Single substitutions in a nanobody against a thiamine-binding domain protein

The target was a thiamine-binding protein domain-containing protein from Geodermatophilaceae, with the sequence: MVIAEIQVAPSPPGTPDDPHAYVEAAIGVIQGSGLRCEVGALGTTLEGDADAVWATLRAAHEAMMAAGATGGISHLKVATVARTMDSLTAKFR

The starting binder was a nanobody, numbered sequentially along its chain: QLQLVESGGGLVQPGGSLRLSCEASGFIFRLYGMGWYRQAPGKQRELVAFINHIDETKYADSVKGRFTISRDNAKNTVYLQMNSLRPEDTAIYYCAKVEFVVVGGELEPDAYWGKGTPVTVSS

This is the structural model for those sequences.
């Protein structure tokens, strides 16, 4: 079990008509992975099997670049834990 | 720009088989999750099969063991092999680019599905 958080920072973040298009391309990969995920204001948290999480993180970064960003930074936090996202956050909800 | 074109539907007898195809364009197909939804008359659209970017699959309980989803990234195509068809499988089947939105546990693709291909299972 792995929990991860990814913040993507493409340069530029999108186009004049869609100013967050490249960020949204990366988020769409995560939302299409089938993994439990939550999109936050500063990043997206996801959990699952280690191979699936790592593959999804790579695909998210690739998607923002392929969508049109000329450069980009992805900030990753990855934890190997025996707990779920919901179990870690439930008492604060 | 984004297009999903389904084919392969038709009329089939109970116990028969059909293979649906969906050709996708307008996005980088290999990076995104794909699925098949169906909608029977008077019912809500339901996800029946899902495949992610690394070929991991999920199925609705009603179709497990009978339906198989697959993808061919070289052809930008997703398939649904439907075996042992039953009258209750009668529906319009829609290909979708799937993005899960978790609000109250519901799975909805936004506006990213095709026109659908009708499947009728009847004697």
């Amino acid at each position: 079990m792995v929990i991860a958080e990814i913040q993507v920072a493409p340069s530029p973040p999108g186009t004049p008509d869609d100013p967050h298009a490249y960020v949204e391309a990366a988020i769409g990969v995560i939302q299409g992975s089938g993994l439990r995920c939550e999109v936050g204001a500063l990043g997206t948290t996801l959990e699952g099997d280690a191979d699936a999480v790592w593959a999804t993180l790579r695909a998210a970064h690739e998607a923002m670049m392929a969508a049109g960003a000329t450069g980009g930074i992805s900030h990753l936090k990855v934890a190997t834990v025996a707990r779920t996202m919901d179990s870690l956050t439930a008492k604060f909800r | 720009q984004l297009q999903l074109v389904e084919s392969g539907g038709g009329l089939v007898q109970p116990g028969g088989s059909l293979r649906l195809s969906c050709e996708a364009s307008g996005f980088i197909f290999r990076l995104y999750g794909m699925g098949w939804y169906r909608q029977a008359p008077g019912k809500q659209r339901e996800l029946v099969a899902f495949i992610n970017h690394i070929d991991e699959t999920k199925y609705a309980d009603s179709v497990k063991g009978r339906f198989t989803i697959s993808r061919d990234n070289a052809k930008n195509t997703v398939y649904l092999q439907m075996n042992s068809l039953r009258p209750e499988d009668t529906a319009i089947y829609y290909c979708a680019k799937v993005e899960f939105v978790v609000v109250g546990g519901e799975l909805e693709p936004d506006a990213y599905w095709g026109k659908g291909t009708p499947v009728t299972v009847s004697s």

Every structure and binding effect described here was predicted by computation, and none was measured.

The first mutant, V to T at position 98 in the binder's CDR3, was flagged for a large predicted loss of affinity against the starting design, which remained the reference. V98 had only grazed target Q31 and G32, yet with threonine no reliable complex could be modelled. Threonine has nearly the shape of valine, with a hydroxyl in place of a methyl group. Such light contacts did not explain the loss, but a nonpolar side chain may have been needed to support the loop.

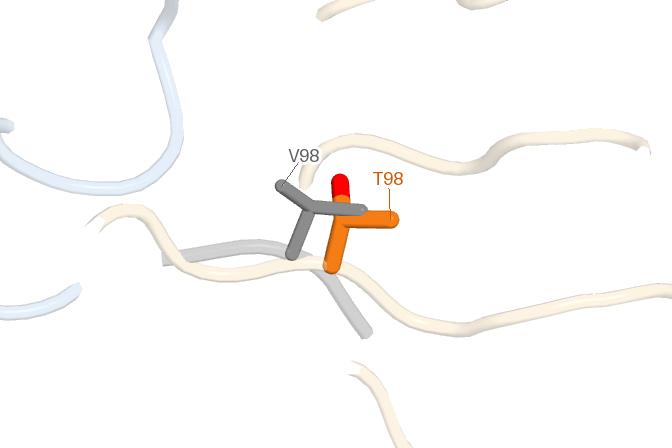
V to T at position 98, with no target residue near enough to draw; close-ups show the old side chain in gray, the new one in orange and target residues in blue. Only one of the repeated predictions is pictured each time, with dashes for its possible hydrogen bonds; the text follows the consensus of the predictions, so the two can differ.

With F to M at position 100, also in CDR3, predicted binding went down. F100 had rested against target G34 while its backbone formed a hydrogen bond with that of target Q31. The mutant had no dependable placement on the target. Methionine has the same backbone groups, so the rigid ring probably helped hold this segment in position.

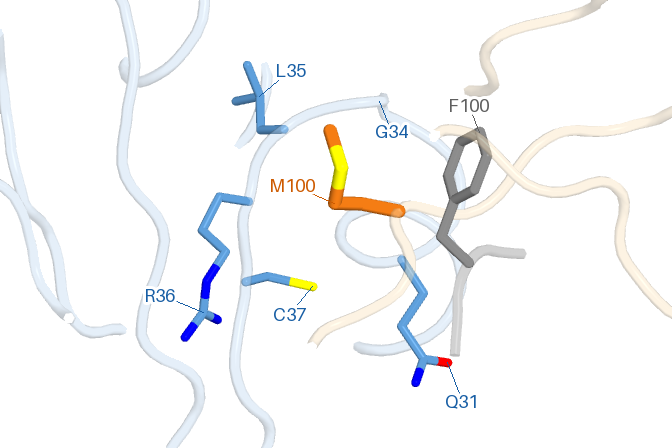
F to M at position 100, beside target Q31 and G34 to C37.

The prediction for L to N at position 31 in CDR1 read as a large loss of affinity. L31 had lain against A59, E62 and A63 on a target helix, and the mutant yielded no convincing complex. Alanine methyl groups offer an amide no hydrogen-bond partners, which likely made asparagine a poor match despite its similar size.

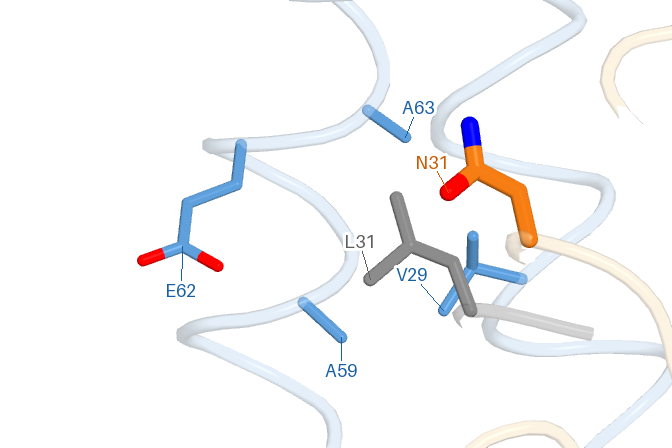
L to N at position 31, with target V29, A59, E62 and A63.

Incorporating I to G at position 28 in CDR1 left predicted affinity about the same, and the reference was kept. I28 had leaned on target A66, whereas glycine made no lasting contact. Since the whole side chain could be removed, that contact apparently contributed little.

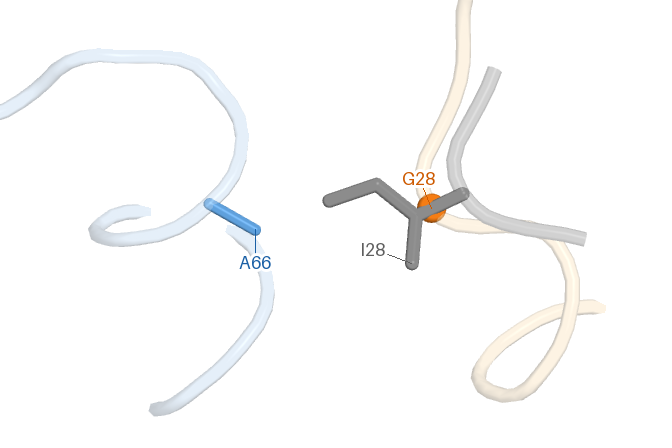
I to G at position 28, next to target A66.

The binder was next modified by V to I at position 102 in CDR3, and its predicted affinity held roughly steady. V102 had only brushed C37 on a target strand, and isoleucine, though one carbon larger, found no stable contact. The position seemed to lie at the margin of the interface, and valine was retained.

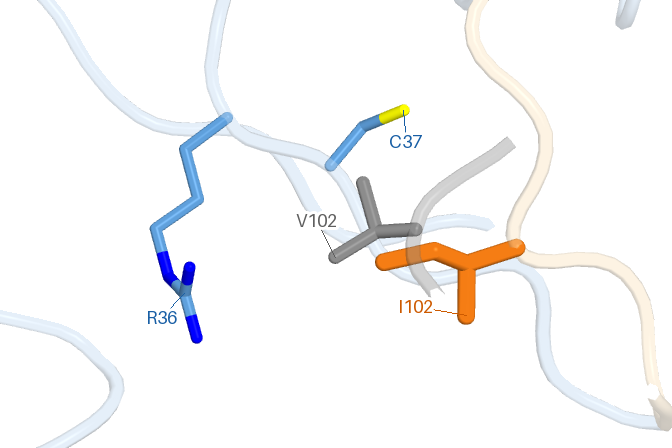
V to I at position 102, near target R36 and C37.

The substitution N to T at position 52 in CDR2 signalled a large loss of predicted affinity. N52 had sat against target S33 and formed a hydrogen bond to its backbone. With threonine, the binding arrangement became uncertain. Both residues are polar, but threonine is shorter and branches near the main chain, so it may have been unable to reach the same partner.

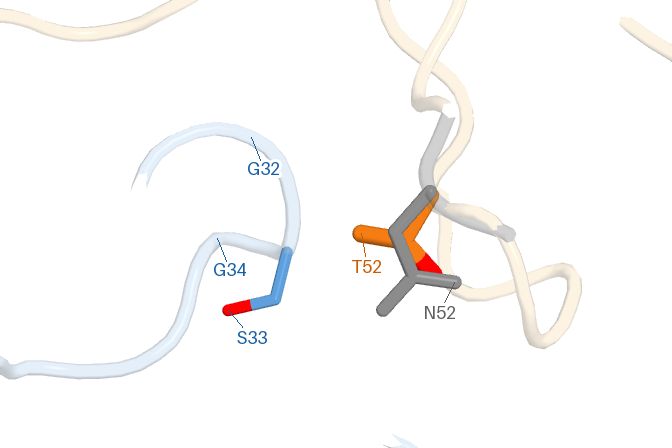
N to T at position 52, with target G32, S33 and G34.

With E to I at position 99 in CDR3, predicted binding went up, and this mutant became the new reference. Both side chains lay against target Q31, so no new contact accounted for the gain. Isoleucine plausibly covered the nonpolar stem of the glutamine without the cost of drawing a charged group out of water.

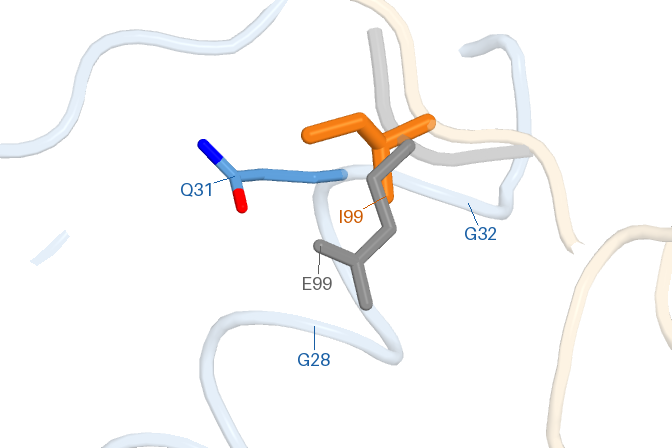
E to I at position 99, beside target G28, Q31 and G32.

Against the reference now carrying I99, V to D at position 98 read as a large predicted loss of affinity. The valine had made only glancing contact with target G32, but the aspartate mutant could not be placed reliably. As with threonine, the contacts gave no explanation. The two results together suggested that position 98 occupied a sheltered spot where polar groups, charged or neutral, were poorly tolerated.

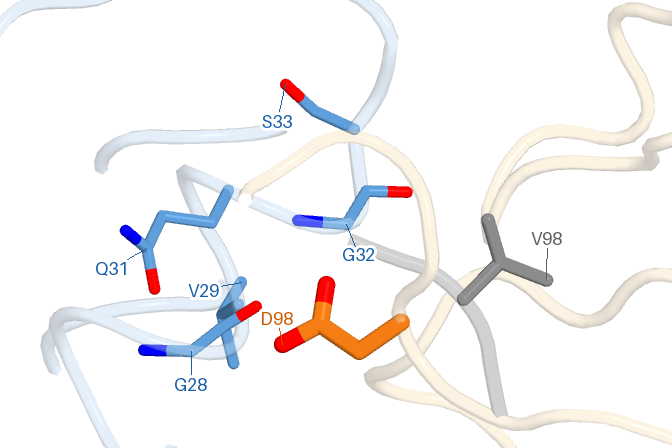
V to D at position 98, with the mutant overlaid on the reference pose near target G28, V29 and Q31 to S33.

Incorporating F to L at position 50 in CDR2 greatly reduced predicted affinity. F50 had covered target S33 and G34, where a helix gives way to a loop, and leucine produced no well-defined complex. Glycine leaves its backbone exposed, and a broad, flat ring probably fitted that surface better than a smaller, branched side chain could.

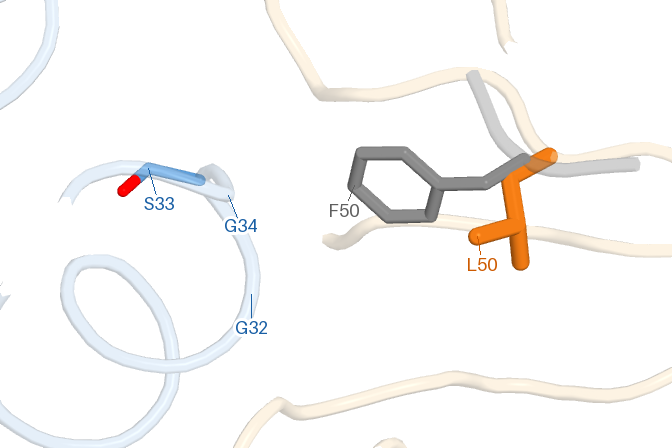
F to L at position 50, with target G32, S33 and G34.

When the binder was modified by L to K at position 31, its predicted affinity fell sharply. The reference had leucine against target A59, E62 and A63, whereas the mutant settled into no trustworthy arrangement. Lysine might in principle have paired with target E62, but any such attraction was apparently outweighed by the cost of placing a charge among the alanines.

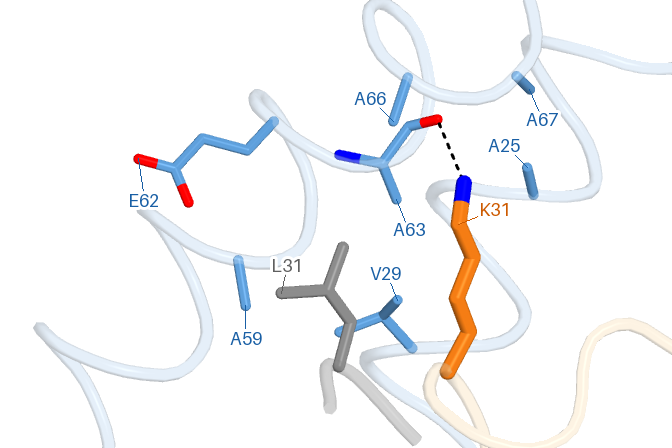
L to K at position 31, among target residues including V29, A59, E62, A63 and A66.

The mutant with Y to V at position 32 in CDR1 was flagged for a predicted loss of affinity. Y32 had lain over target G28 and V29 and formed a hydrogen bond to the backbone of target A25. Valine, much shorter and lacking a hydroxyl, kept none of these contacts. The backbone hydrogen bond between binder G33 and target G32 also disappeared. Binder I54 gained a contact with target A55, but this evidently did not compensate.

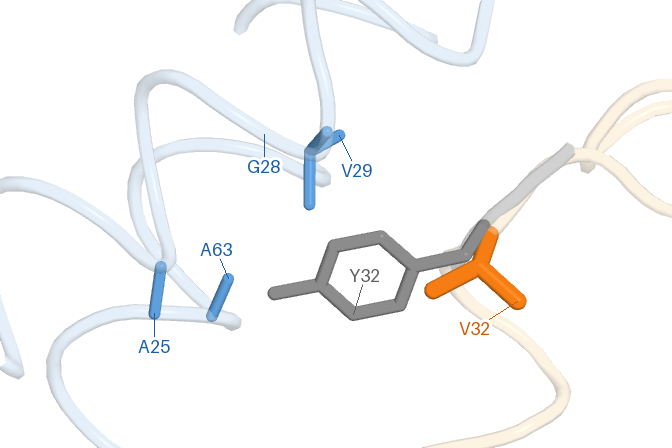
Y to V at position 32, with target A25, G28, V29 and A63.

With G to R at position 105 in CDR3, predicted binding stayed about where it was, and the reference was unchanged. G105 had skimmed target R36, and arginine made no persistent contact. The long, charged side chain presumably pointed into solvent, where it could neither help nor hinder much.

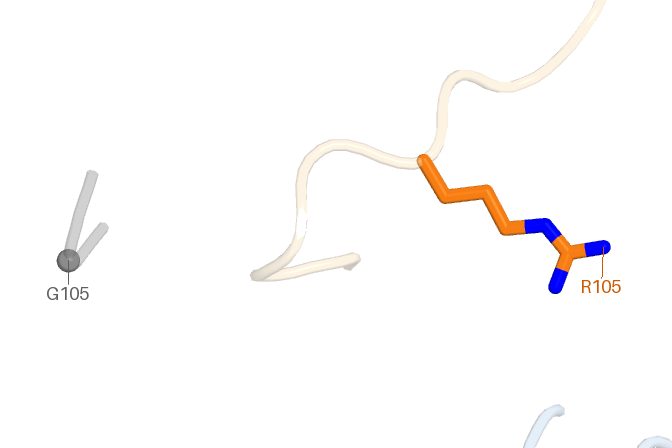
G to R at position 105, with the reference binder overlaid on the mutant's pose and no target residue near enough to draw.

The prediction for L to Q at position 107 in CDR3 read as a gain in affinity, and Q107 joined I99 in the reference. Leucine had made only faint contact with target G34, L35 and R36. Glutamine settled against target R36 and formed a hydrogen bond to the backbone of target C37. This stretch, where a loop enters a strand, appeared to offer backbone groups that an amide could use and a hydrocarbon could not.

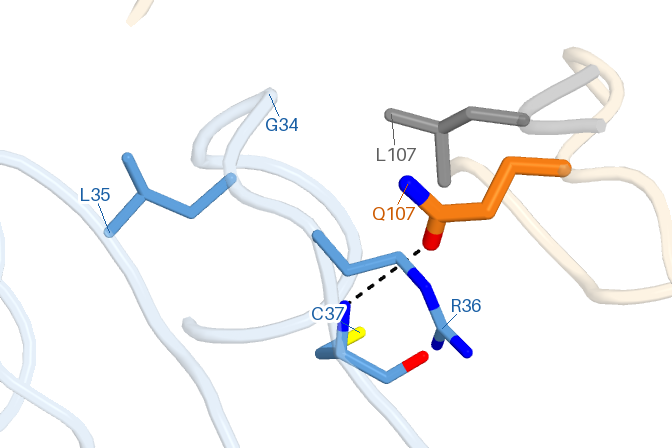
L to Q at position 107, beside target G34 to C37.

Incorporating Q to D at position 107 reduced predicted affinity, so glutamine stayed. Aspartate lost the hydrogen bond to target C37 and scarcely reached target R36. An acid near an arginine might have seemed promising, but no salt bridge appeared. Aspartate is shorter than glutamine and its charged side chain cannot donate a hydrogen bond, and either difference could have mattered.

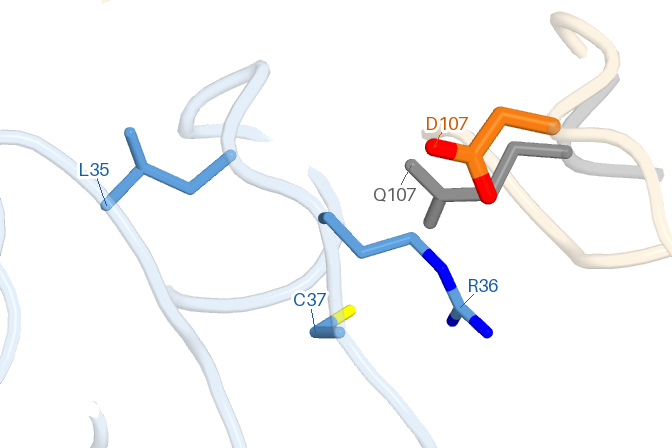
Q to D at position 107, with target L35, R36 and C37.

The binder was then modified by L to S at position 31, and its predicted affinity dropped steeply. No credible complex was obtained once the leucine facing target A59, E62 and A63 was replaced. Small and polar, serine probably left that patch of helix uncovered. Asparagine, lysine and serine differ widely in size, so their shared polarity was the likeliest common cause of the losses.

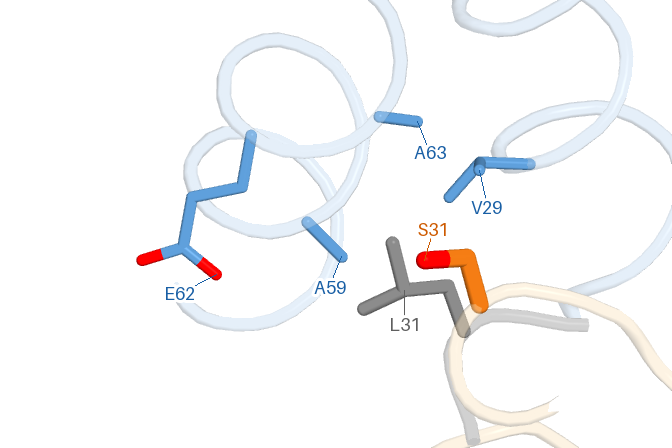
L to S at position 31, facing target V29, A59, E62 and A63.

The substitution Y to V at position 32, repeated in the reference carrying I99 and Q107, signalled a large predicted loss of affinity. Valine again gave up the hydrogen bond to target A25 and the contacts with target G28 and V29. The penalty was greater than before, a difference the contacts did not explain, but both results pointed to a need for the reach of tyrosine.

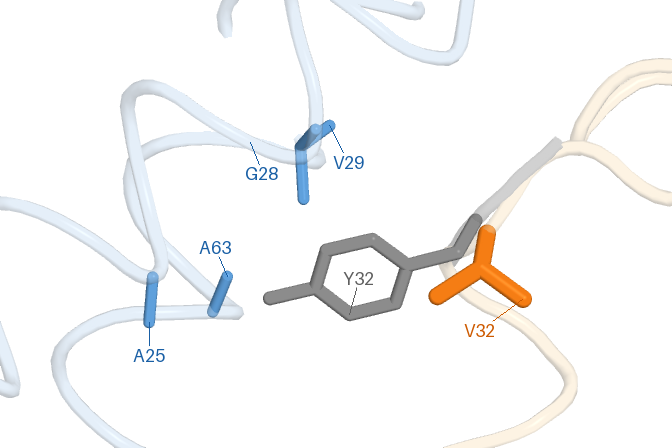
Y to V at position 32, near target A25, G28, V29 and A63.

With L to F at position 31, predicted binding went up, and the mutant became the reference. Phenylalanine kept the contacts with target A59, E62 and A63 and added target V29 and A66, thereby spanning two helices. Binder R30 lost its salt bridge with target E62, but the wider nonpolar contact apparently more than repaid that loss. This agreed with the polar substitutions at the same position: the patch seemed to favor a hydrophobic side chain and had room for one larger than leucine.

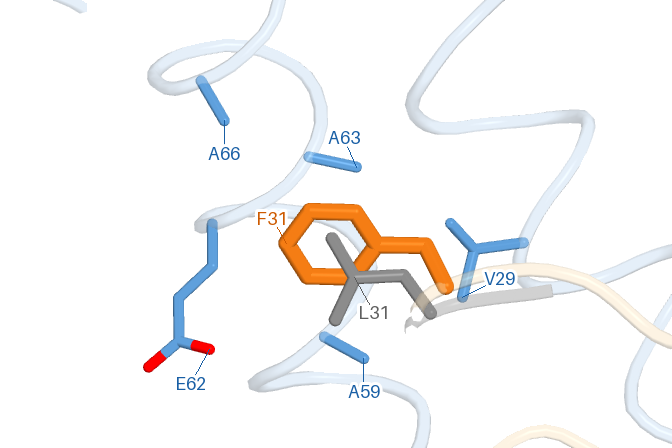
L to F at position 31, with target V29, A59, E62, A63 and A66.

The prediction for F to A at position 100 read as a large loss of affinity. In the reference, F100 still lay against target G34 and shared a backbone hydrogen bond with target Q31, whereas the mutant had no clear binding arrangement. Alanine cost more than methionine had, although in a different reference. This suggested that a flexible nonpolar chain could partly stand in for the ring while a lone methyl group could not.

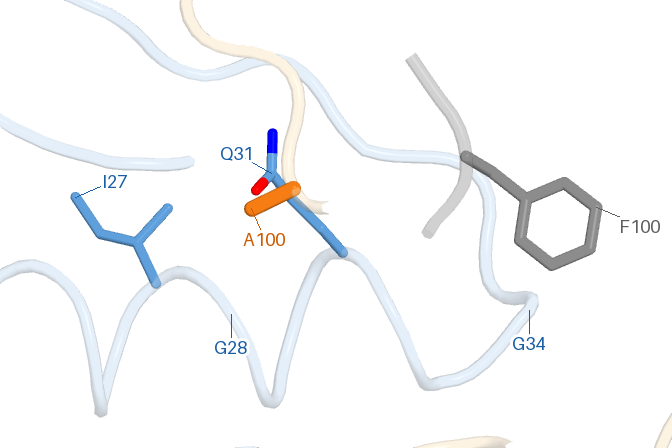
F to A at position 100, with the mutant overlaid on the reference pose near target I27, G28, Q31 and G34.

Incorporating F to L at position 50, this time alongside F31, I99 and Q107, again greatly reduced predicted affinity. Without the ring over target S33 and G34, the complex could not be modelled with any assurance. The gains elsewhere had evidently not made this contact dispensable.

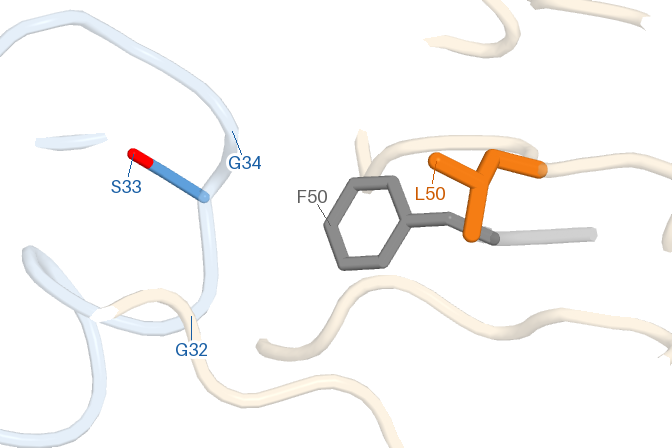
F to L at position 50, beside target G32, S33 and G34.

The best design overall combined L to F at position 31, E to I at position 99 and L to Q at position 107. It was predicted to bind far better than the starting design, and its interface was modelled with confidence. Its sequence was: QLQLVESGGGLVQPGGSLRLSCEASGFIFRFYGMGWYRQAPGKQRELVAFINHIDETKYADSVKGRFTISRDNAKNTVYLQMNSLRPEDTAIYYCAKVIFVVVGGEQEPDAYWGKGTPVTVSS

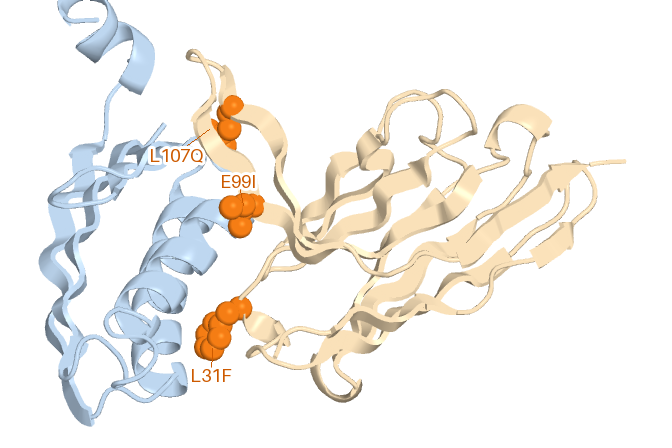
The whole final complex, with the target in pale blue, the binder in pale orange and the side chains that differ from the start as orange spheres.

Taken together, the predictions favored aromatic side chains over the small residues of the target helices. Binder position 31 did best with phenylalanine on the patch formed by target V29, A59, E62, A63 and A66, and position 32 with tyrosine lying over target G28 and V29 and reaching the backbone of A25. Around target Q31 to G34, they favored rings at binder positions 50 and 100, isoleucine over glutamate at position 99, and the nonpolar valine at position 98 despite its slight contact.

Neutral amides were favored where target backbone was available for hydrogen bonding. Binder N52 engaged target S33, and binder Q107 lay against target R36, its backbone partner being target C37 when first introduced and L35 in the final model. Binder H53, I54 and K58 also touched the target but were never varied, while positions 28, 102 and 105 were indifferent to the one substitution tried at each. The predictions argued against polar or charged residues at positions 31 and 98, nonaromatic replacements at positions 32, 50 and 100, and shorter side chains in place of the amides at positions 52 and 107.